Nanobody edits against an archaeal Lrp/AsnC ligand-binding domain

The target is a ligand-binding domain of the AsnC/Lrp family, from an unclassified member of the Nitrososphaerota. Proteins of this family are transcription regulators found in bacteria and archaea. The binder is a nanobody, and residues in both chains are numbered sequentially along the sequences shown, not by an antibody scheme. Every structure and binding effect described here was computed; none was measured in a laboratory.

Target: MSKAFVLLNCDIGSHDTIIDELLTFKGVSYAHKTHGVYDIIVMLELSSQQELRIGIEKIRRMDALRSSLTLIVTKE

Starting nanobody: QVQLVESGGGLVQAGGSLRLSCAASGRTSSLYAMGWFRQAQGKEREFVATIFLRSGFTYYTNSVKGRFTISRDDATNTVYLQMNSLKPEDTAIYYCAATDSLYGKKPDEASAYDYWGQGTQVTVSS

The two are predicted to dock like this:
Amino acid sequence: MSKAFVLLNCDIGSHDTIIDELLTFKGVSYAHKTHGVYDIIVMLELSSQQELRIGIEKIRRMDALRSSLTLIVTKE
Amino acid sequence: QVQLVESGGGLVQAGGSLRLSCAASGRTSSLYAMGWFRQAQGKEREFVATIFLRSGFTYYTNSVKGRFTISRDDATNTVYLQMNSLKPEDTAIYYCAATDSLYGKKPDEASAYDYWGQGTQVTVSS
Repeated sequence: MSKAFVLLNCDIGSHDTIIDELLTFKGVSYAHKTHGVYDIIVMLELSSQQELRIGIEKIRRMDALRSSLTLIVTKE
Repeated sequence: QVQLVESGGGLVQAGGSLRLSCAASGRTSSLYAMGWFRQAQGKEREFVATIFLRSGFTYYTNSVKGRFTISRDDATNTVYLQMNSLKPEDTAIYYCAATDSLYGKKPDEASAYDYWGQGTQVTVSS
């Protein structure tokens, strides 16, 4: 399994809608509000690096996002 | 504990419409999502639609997009499924489902839902 964390900033008032939509996406394991520089953290887990990149792109294309940062998980 | 009661099922000709209702009672203030599943004879229960109660975001299985609309009445804890352009393939028992949390599970998985109604039959004739 290939994993990534995506950190998101979003428009004011859009957190609940973004989180609920994210929970419908393939490979999204969880999505949570955060306090700090970013508003939301998302974990993606998919069967390949190619599927992982597709999932990340789908997230980045969501409405109401201001910015994102992707952290791809490496093996130990 | 939450109780769910479906209504509105029946017999309808292909191309027709029906509106299903699901009334929630009991400890409903913690509900996160409510939705509809259906089970045709000889098949496994399948996802139809869900609504996230806090955000109002709606999600549908592909085969019903554009034909079915899930909605809610905030005042009465009731969720509706408006089914238009019905096809014989939509024939099934329709179940209302609800949950306090989706953590670790997807909204299109039956295992994500803790509370279930008894079902209402929808039959679409050709």

The site on the target runs along a helix (Asp16 to Thr24), through a loop (Phe25 to Val28) and into a strand (Ser29 to His32). The helix offers acidic Asp16, Asp20 and Glu21 beside Leu23 and Thr24, the loop exposes backbone polar groups, and the strand adds Ser29, Tyr30 and His32. In the starting model, CDR1 and CDR2 of the nanobody covered the helix through Tyr32, Phe52, Arg54, Ser55, Phe57 and Tyr59. CDR3 reached the end of the helix, the loop and the strand through Tyr103, Lys106 and Pro107. Each round below was compared with the parent sequence, meaning the best design up to that point.

Round 1 tested K106I + P107L in CDR3. The pair was predicted to bind more weakly, and the parent sequence was kept. The side chain of Lys106 had hydrogen-bonded to the backbone of Leu23, Phe25 and Val28, while Ile106 made no lasting contact. Leu107 kept Thr24 but lost Leu23. Tyr103 gained contacts with Leu23 and Ala31, which did not make up the difference. Isoleucine cannot form side-chain hydrogen bonds, which may be part of the cost.

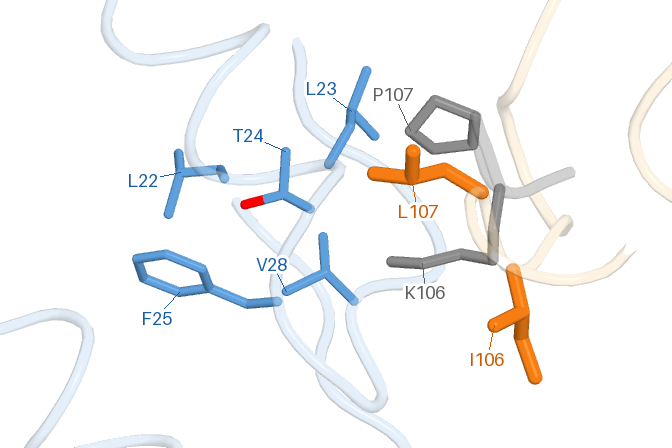
K106I + P107L near target residues Leu23, Phe25 and Val28, with the old side chains gray, the new ones orange and the target blue. The close-ups each come from a single predicted structure, whose polar contacts are dashed; some don't hold up in repeat predictions, and the text doesn't count them.

Round 2 brought S55K + F57L in CDR2. Together they were predicted to destabilize the complex strongly, so neither was carried forward. Ser55 had touched Asp16 and Thr17 and hydrogen-bonded to Asp20; Phe57 had lain against Asp20 and Glu21. The model did not settle on a placement for the altered complex, so no new contacts can be read. Lysine is much larger than serine and may not have fitted.

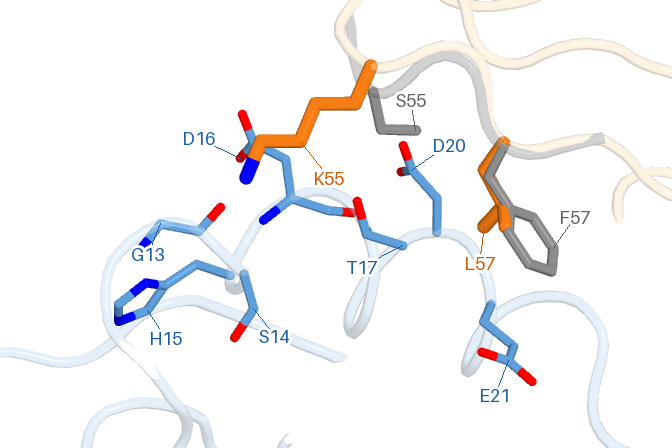
S55K + F57L laid onto the earlier design's pose, near target residues Asp16, Thr17, Asp20 and Glu21.

Round 3 made a single edit in CDR3, Y103D. It was predicted to be harmless, with affinity essentially unchanged, and the parent sequence stayed in place. Tyr103 had rested against His32 of the target, whereas Asp103 had no stable partner. The tyrosine's contact was probably contributing little.

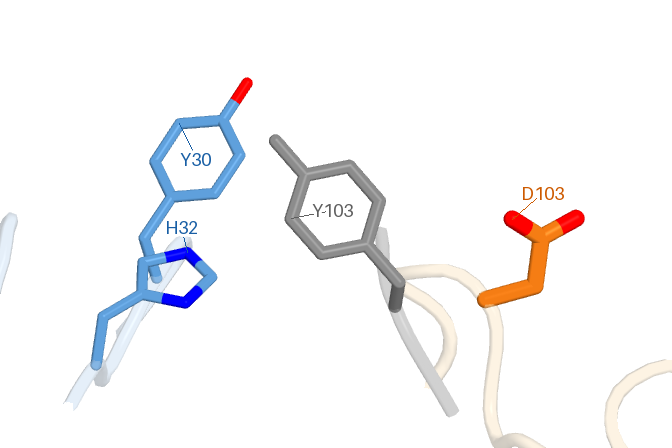
Y103D near target residues Tyr30 and His32.

The edit in round 4 was P107V, also in CDR3. Predicted affinity held level, and the parent sequence was retained. Pro107 had touched Leu23 and Thr24; Val107 kept only Thr24. Lys106 lost its hydrogen bonds to the loop, but Tyr103 gained one to the backbone of Ala31, and the backbone of Gly104 gained one to that of Ser29. These gains may have offset the losses.

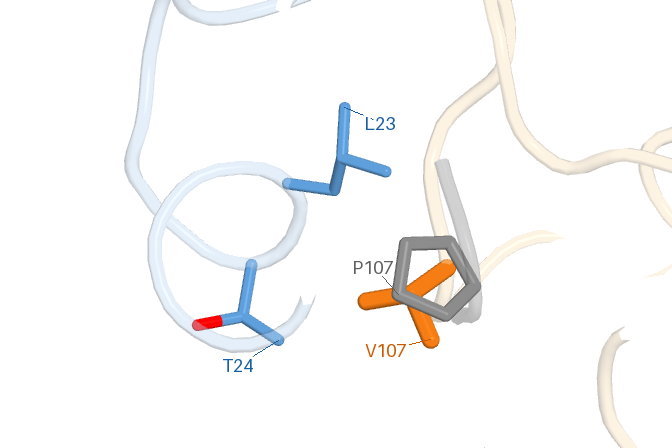
P107V near target residues Leu23 and Thr24.

In round 5, S55Y + Y59R changed two CDR2 positions. The combination was predicted to be very harmful and was dropped. Ser55 had its contacts with Asp16, Thr17 and Asp20, and Tyr59 had covered Thr24. No dependable arrangement emerged for the new side chains. Tyrosine's bulk at 55 is a possible cause, but the effects of the two edits cannot be separated.

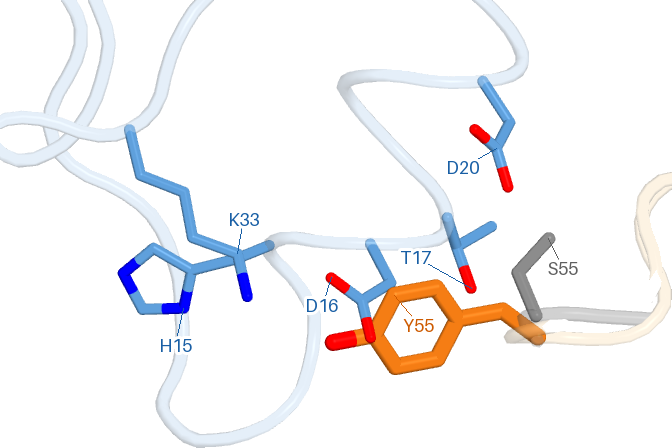
S55Y laid onto the earlier design's pose, near target residues Asp16, Thr17, Asp20 and Lys33.

Round 6 returned to CDR3 with P107D alone. This edit was expected to reduce affinity sharply, and the parent sequence was kept. Pro107 had sat against Leu23 and Thr24, and the model could not place Asp107 with confidence. A negative charge is a poor match for a greasy neighbor such as Leu23, which probably explains much of the loss.

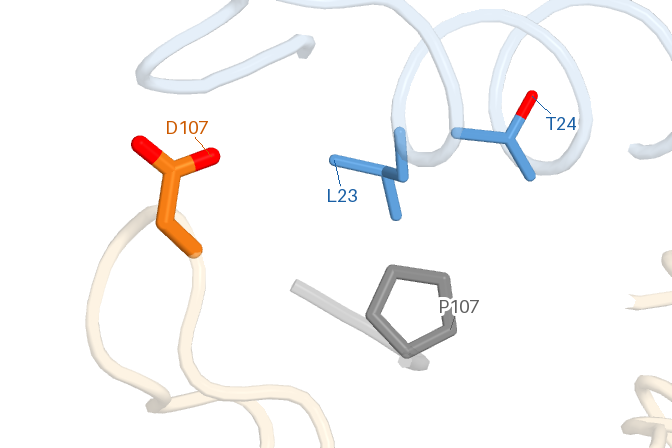
P107D laid onto the earlier design's pose, near target residues Leu23 and Thr24.

K106Q was the only edit of round 7. It was predicted to be harmless, neither raising nor lowering affinity noticeably, and was not adopted. Lys106 had reached the backbone of Leu23, Phe25 and Val28; Gln106 still hydrogen-bonded to the last two. The uncharged amide of glutamine seems able to do most of the lysine's work here.

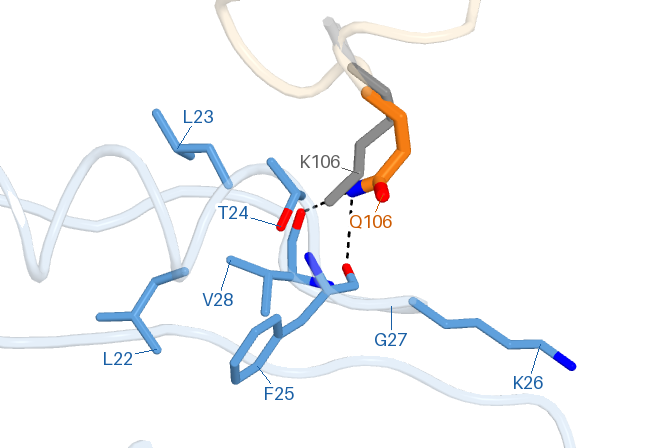
K106Q near target residues Leu23, Phe25, Gly27 and Val28.

Round 8 paired F57W + Y59S in CDR2. Predicted affinity fell heavily, and the parent sequence stood. Phe57 had packed against Asp20 and Glu21, and Tyr59 against Thr24, but the changed complex had no reliable pose. Serine is far smaller than tyrosine and may have left Thr24 uncovered, though the larger Trp57 could equally have been at fault.

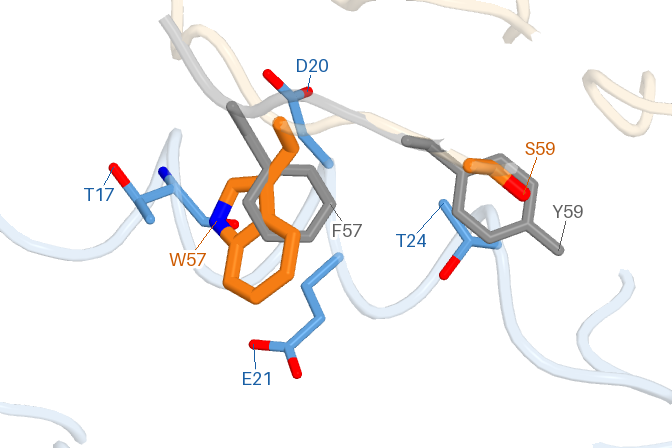
F57W + Y59S near target residues Asp20, Glu21 and Thr24.

For round 9 the edits were S55Y + Y103Q, one in CDR2 and one in CDR3. They were predicted to destabilize the complex severely and were set aside. Ser55 had faced Asp16, Thr17 and Asp20, and Tyr103 had faced His32; where the replacements would sit remained unclear. This was a second failure for Tyr55 with a different partner, which fits the idea that it is too large, without proving it.

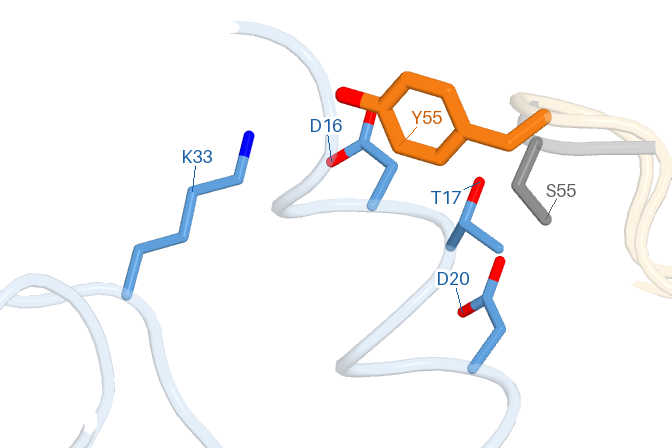
S55Y laid onto the earlier design's pose, near target residues Asp16, Thr17, Asp20 and Lys33.

Round 10 put F57R + Y59N into CDR2. The pair was predicted to bind far more weakly, and the parent sequence was unchanged. Phe57 had contacted Asp20 and Glu21, and Tyr59 had contacted Thr24; the model offered no trustworthy replacement contacts. Arg57 carries the opposite charge to those two acids, yet that attraction evidently did not rescue the pair.

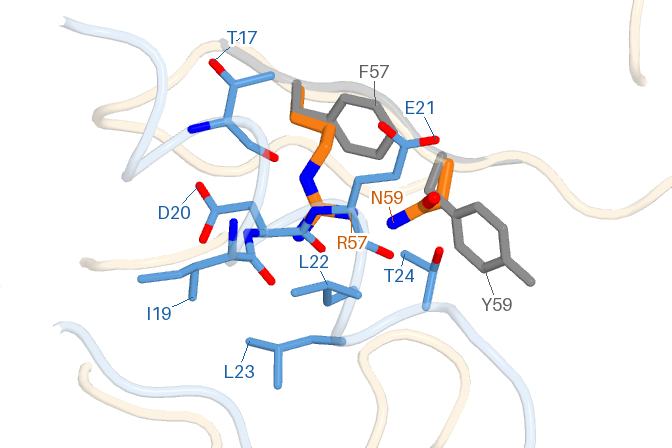
F57R + Y59N laid onto the earlier design's pose, near target residues Asp20, Glu21 and Thr24.

Round 11 combined F57V in CDR2 with Y103D in CDR3. Together they were predicted to stabilize the complex, and both entered the parent sequence. Val57 kept the contacts of Phe57 with Asp20 and Glu21 and added Thr17, while Ser55 packed on Asp20. Asp103 had no steady contact. Since Y103D alone had been neutral, the compact valine is the likelier source of the gain, but F57V was not tested alone.

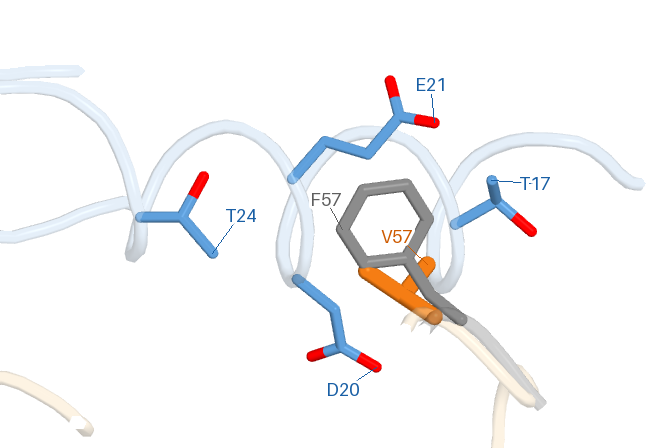
F57V near target residues Thr17, Asp20 and Glu21.

Round 12 tried Y32W in CDR1 with Y59K in CDR2. This pair was predicted to be very harmful, and the parent sequence was kept. Tyr32 had hydrogen-bonded to Asp20 and packed on it, and Tyr59 had covered Thr24. The new complex could not be modelled convincingly. Tryptophan lacks tyrosine's hydroxyl, which may matter beside Asp20, but Lys59 could also be to blame.

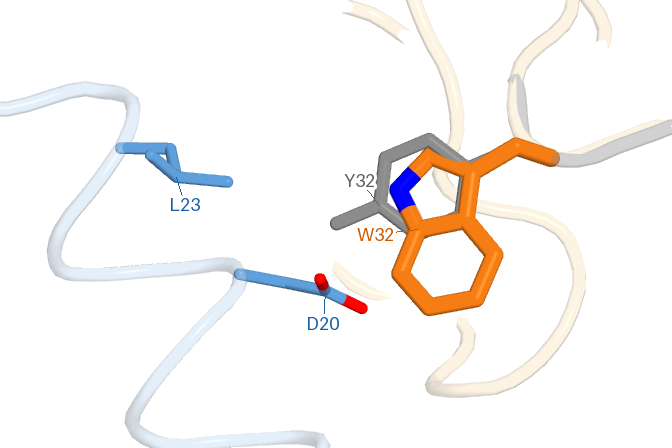
Y32W laid onto the earlier design's pose, near target residues Asp20 and Leu23.

Two CDR3 edits, G104H + P107V, made up round 13. They were expected to enhance affinity, and both were carried forward. Gly104 had only grazed Ser29; His104 hydrogen-bonded to Ser29 through both backbone and side chain and packed on Tyr30. Val107 made only marginal contact, and Lys106 lost its bonds to Leu23 and Phe25. Elsewhere, Arg54 gained contact with Asp20, and Asp103 a hydrogen bond to His32. P107V had been neutral alone in the starting design, so histidine's polar ring is the likelier help, though it was never isolated.

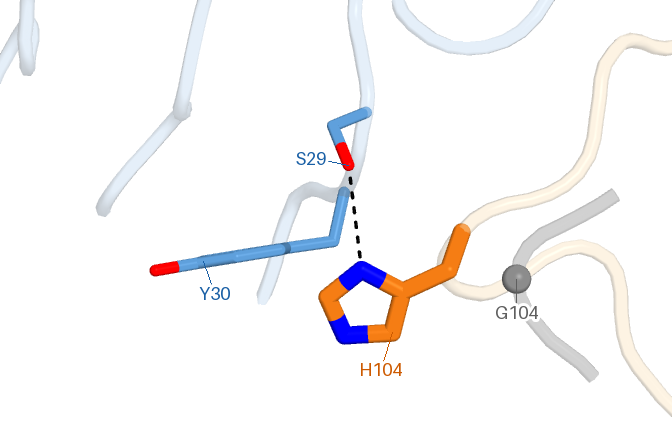
G104H near target residues Ser29 and Tyr30.

In round 14 the edits were S55H in CDR2 and D103S in CDR3. Predicted affinity dropped steeply, and neither edit was kept. Ser55 had hydrogen-bonded to Asp20, and Asp103 to His32, but the model lost confidence in how the altered nanobody would sit. Histidine is another side chain larger than serine, so crowding at 55 is again plausible.

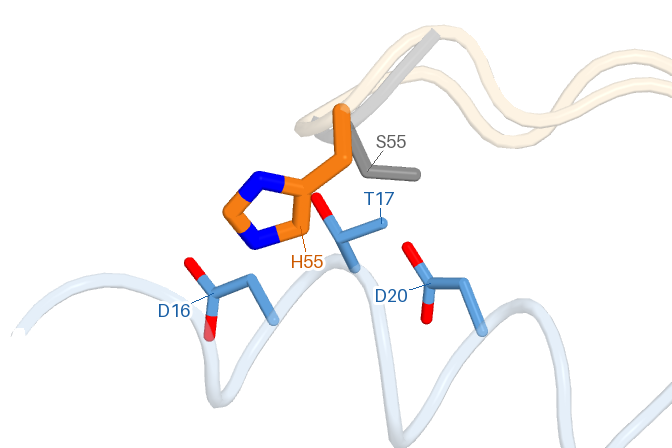
S55H laid onto the earlier design's pose, near target residues Asp16, Thr17 and Asp20.

Round 15 joined F52I + S55K, both in CDR2. The two were predicted to destabilize the complex greatly, leaving the parent sequence as it was. Phe52 had spread over Asp20, Leu23 and Thr24, beside Ser55 on Asp20. No firm pose was available for the new pair. Isoleucine lacks phenylalanine's broad aromatic face, but Lys55 had already failed in other company, so the blame stays shared.

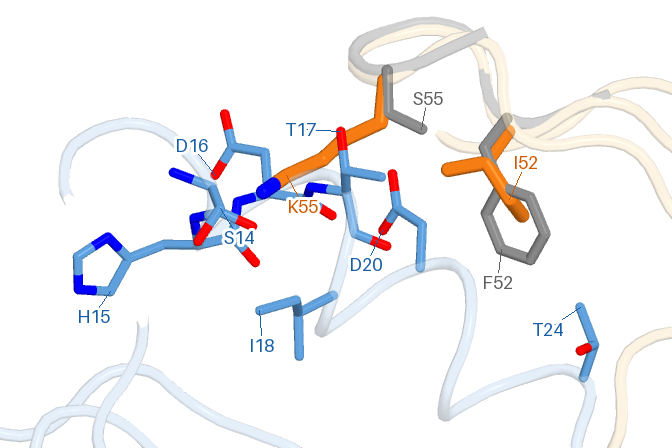
F52I + S55K laid onto the earlier design's pose, near target residues Asp16, Asp20 and Thr24.

Round 16 tested V57F + D103Y, which restored the starting residues at both positions. The pair was predicted to bind much more weakly and was rejected. Phe57 lost Thr17 but kept Asp20 and Glu21; Tyr103 packed on His32 in place of the hydrogen bond from Asp103. Val107 gained contact with Thr24. Losing the polar link to His32 may have hurt, but these modest changes do not fully explain so large a drop.

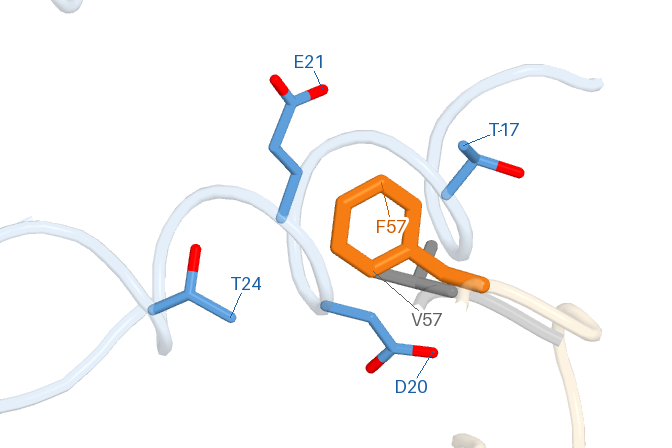
V57F near target residues Thr17, Asp20 and Glu21.

Round 17 changed R54H in CDR2 and H104I in CDR3. The combination was predicted to be severely harmful, and the parent sequence was retained. Arg54 had formed salt bridges with Asp16 and Asp20, while His104 had bonded to Ser29 and packed on Tyr30. The model gave no clear picture of what replaced them. Weakening the positive charge opposite two acids is one likely cost.

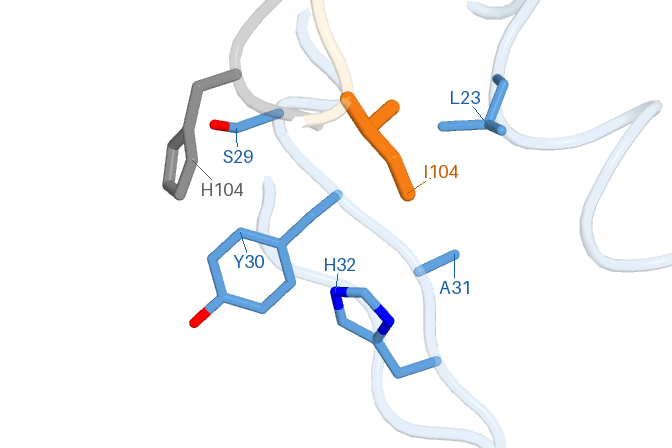
H104I laid onto the earlier design's pose, near target residues Ser29 and Tyr30.

K106Q came back in round 18, now on the updated parent sequence. This time it was predicted to bind more tightly, and it was carried forward. Lys106 no longer had a steady contact in this background, whereas Gln106 hydrogen-bonded to the backbone of Gly27 and Val28, and Val107 regained Thr24. Those new polar contacts probably account for the gain, and for the contrast with the earlier neutral result.

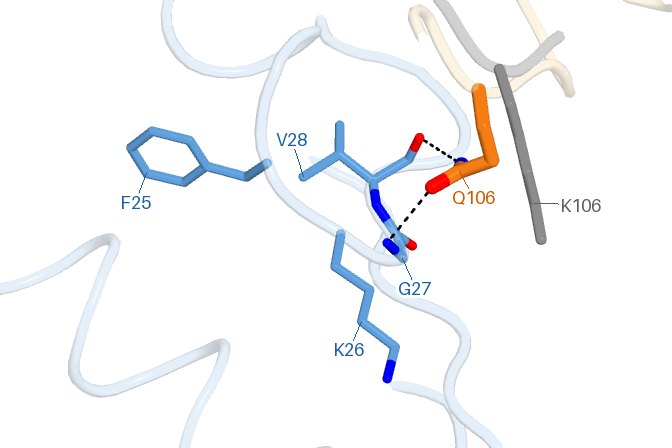
K106Q near target residues Phe25, Gly27 and Val28.

Round 19 placed R54I + Y59W in CDR2. They were predicted to be highly damaging, and the parent sequence was left alone. Arg54 had its salt bridges to Asp16 and Asp20, and Tyr59 its contact with Thr24; neither replacement could be positioned reliably. Isoleucine has no charge to offer the two acids, though Trp59 may have added to the harm.

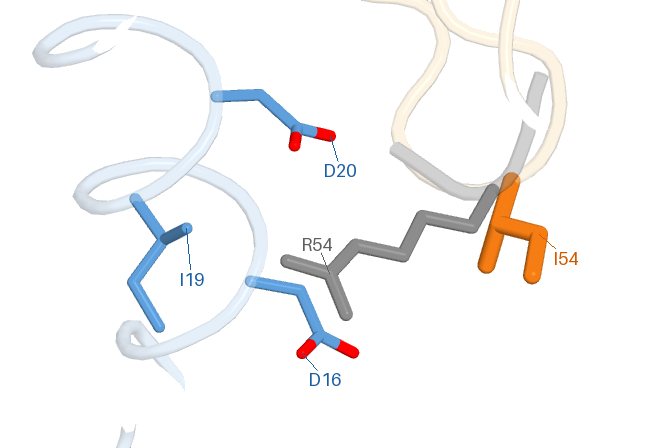
R54I near target residues Asp16 and Asp20.

The rounds ended there, with the design from round 18 as the overall best. It carries F57V, Y103D, G104H, K106Q and P107V, and is predicted to bind far more tightly than the starting nanobody.

Final nanobody: QVQLVESGGGLVQAGGSLRLSCAASGRTSSLYAMGWFRQAQGKEREFVATIFLRSGVTYYTNSVKGRFTISRDDATNTVYLQMNSLKPEDTAIYYCAATDSLDHKQVDEASAYDYWGQGTQVTVSS

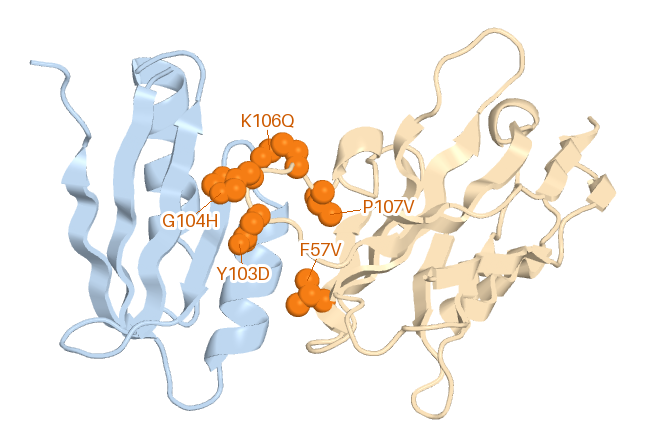
The whole final complex, with the target pale blue, the nanobody pale orange and the side chains that differ from the start shown as orange spheres.

Against this target, the predictions favor a CDR2 that fits closely over the acidic helix. Arginine at 54 suits Asp16 and Asp20, and both uncharged isoleucine and the weaker base histidine coincided with large losses. Position 55 appears to want the small, polar serine: lysine, tyrosine and histidine all failed. At 57, compact valine is favored, while tyrosine at 59 is best left over Thr24, since none of five replacements was tolerated. Phe52 and Tyr32 also look worth keeping, on the evidence of one trial each. All these CDR2 and CDR1 edits were tested in pairs, so the share of each position remains uncertain.

CDR3 wants polar groups toward the loop and strand. Histidine at 104 suits Ser29 and Tyr30, and glutamine at 106 suits the loop backbone, although its benefit depended on the surrounding sequence. Aspartate at 103 was neutral at first and later paired with His32. Position 107 needs a small, uncharged side chain such as proline or valine, and aspartate there is the clearest thing to avoid, because it failed as a single edit.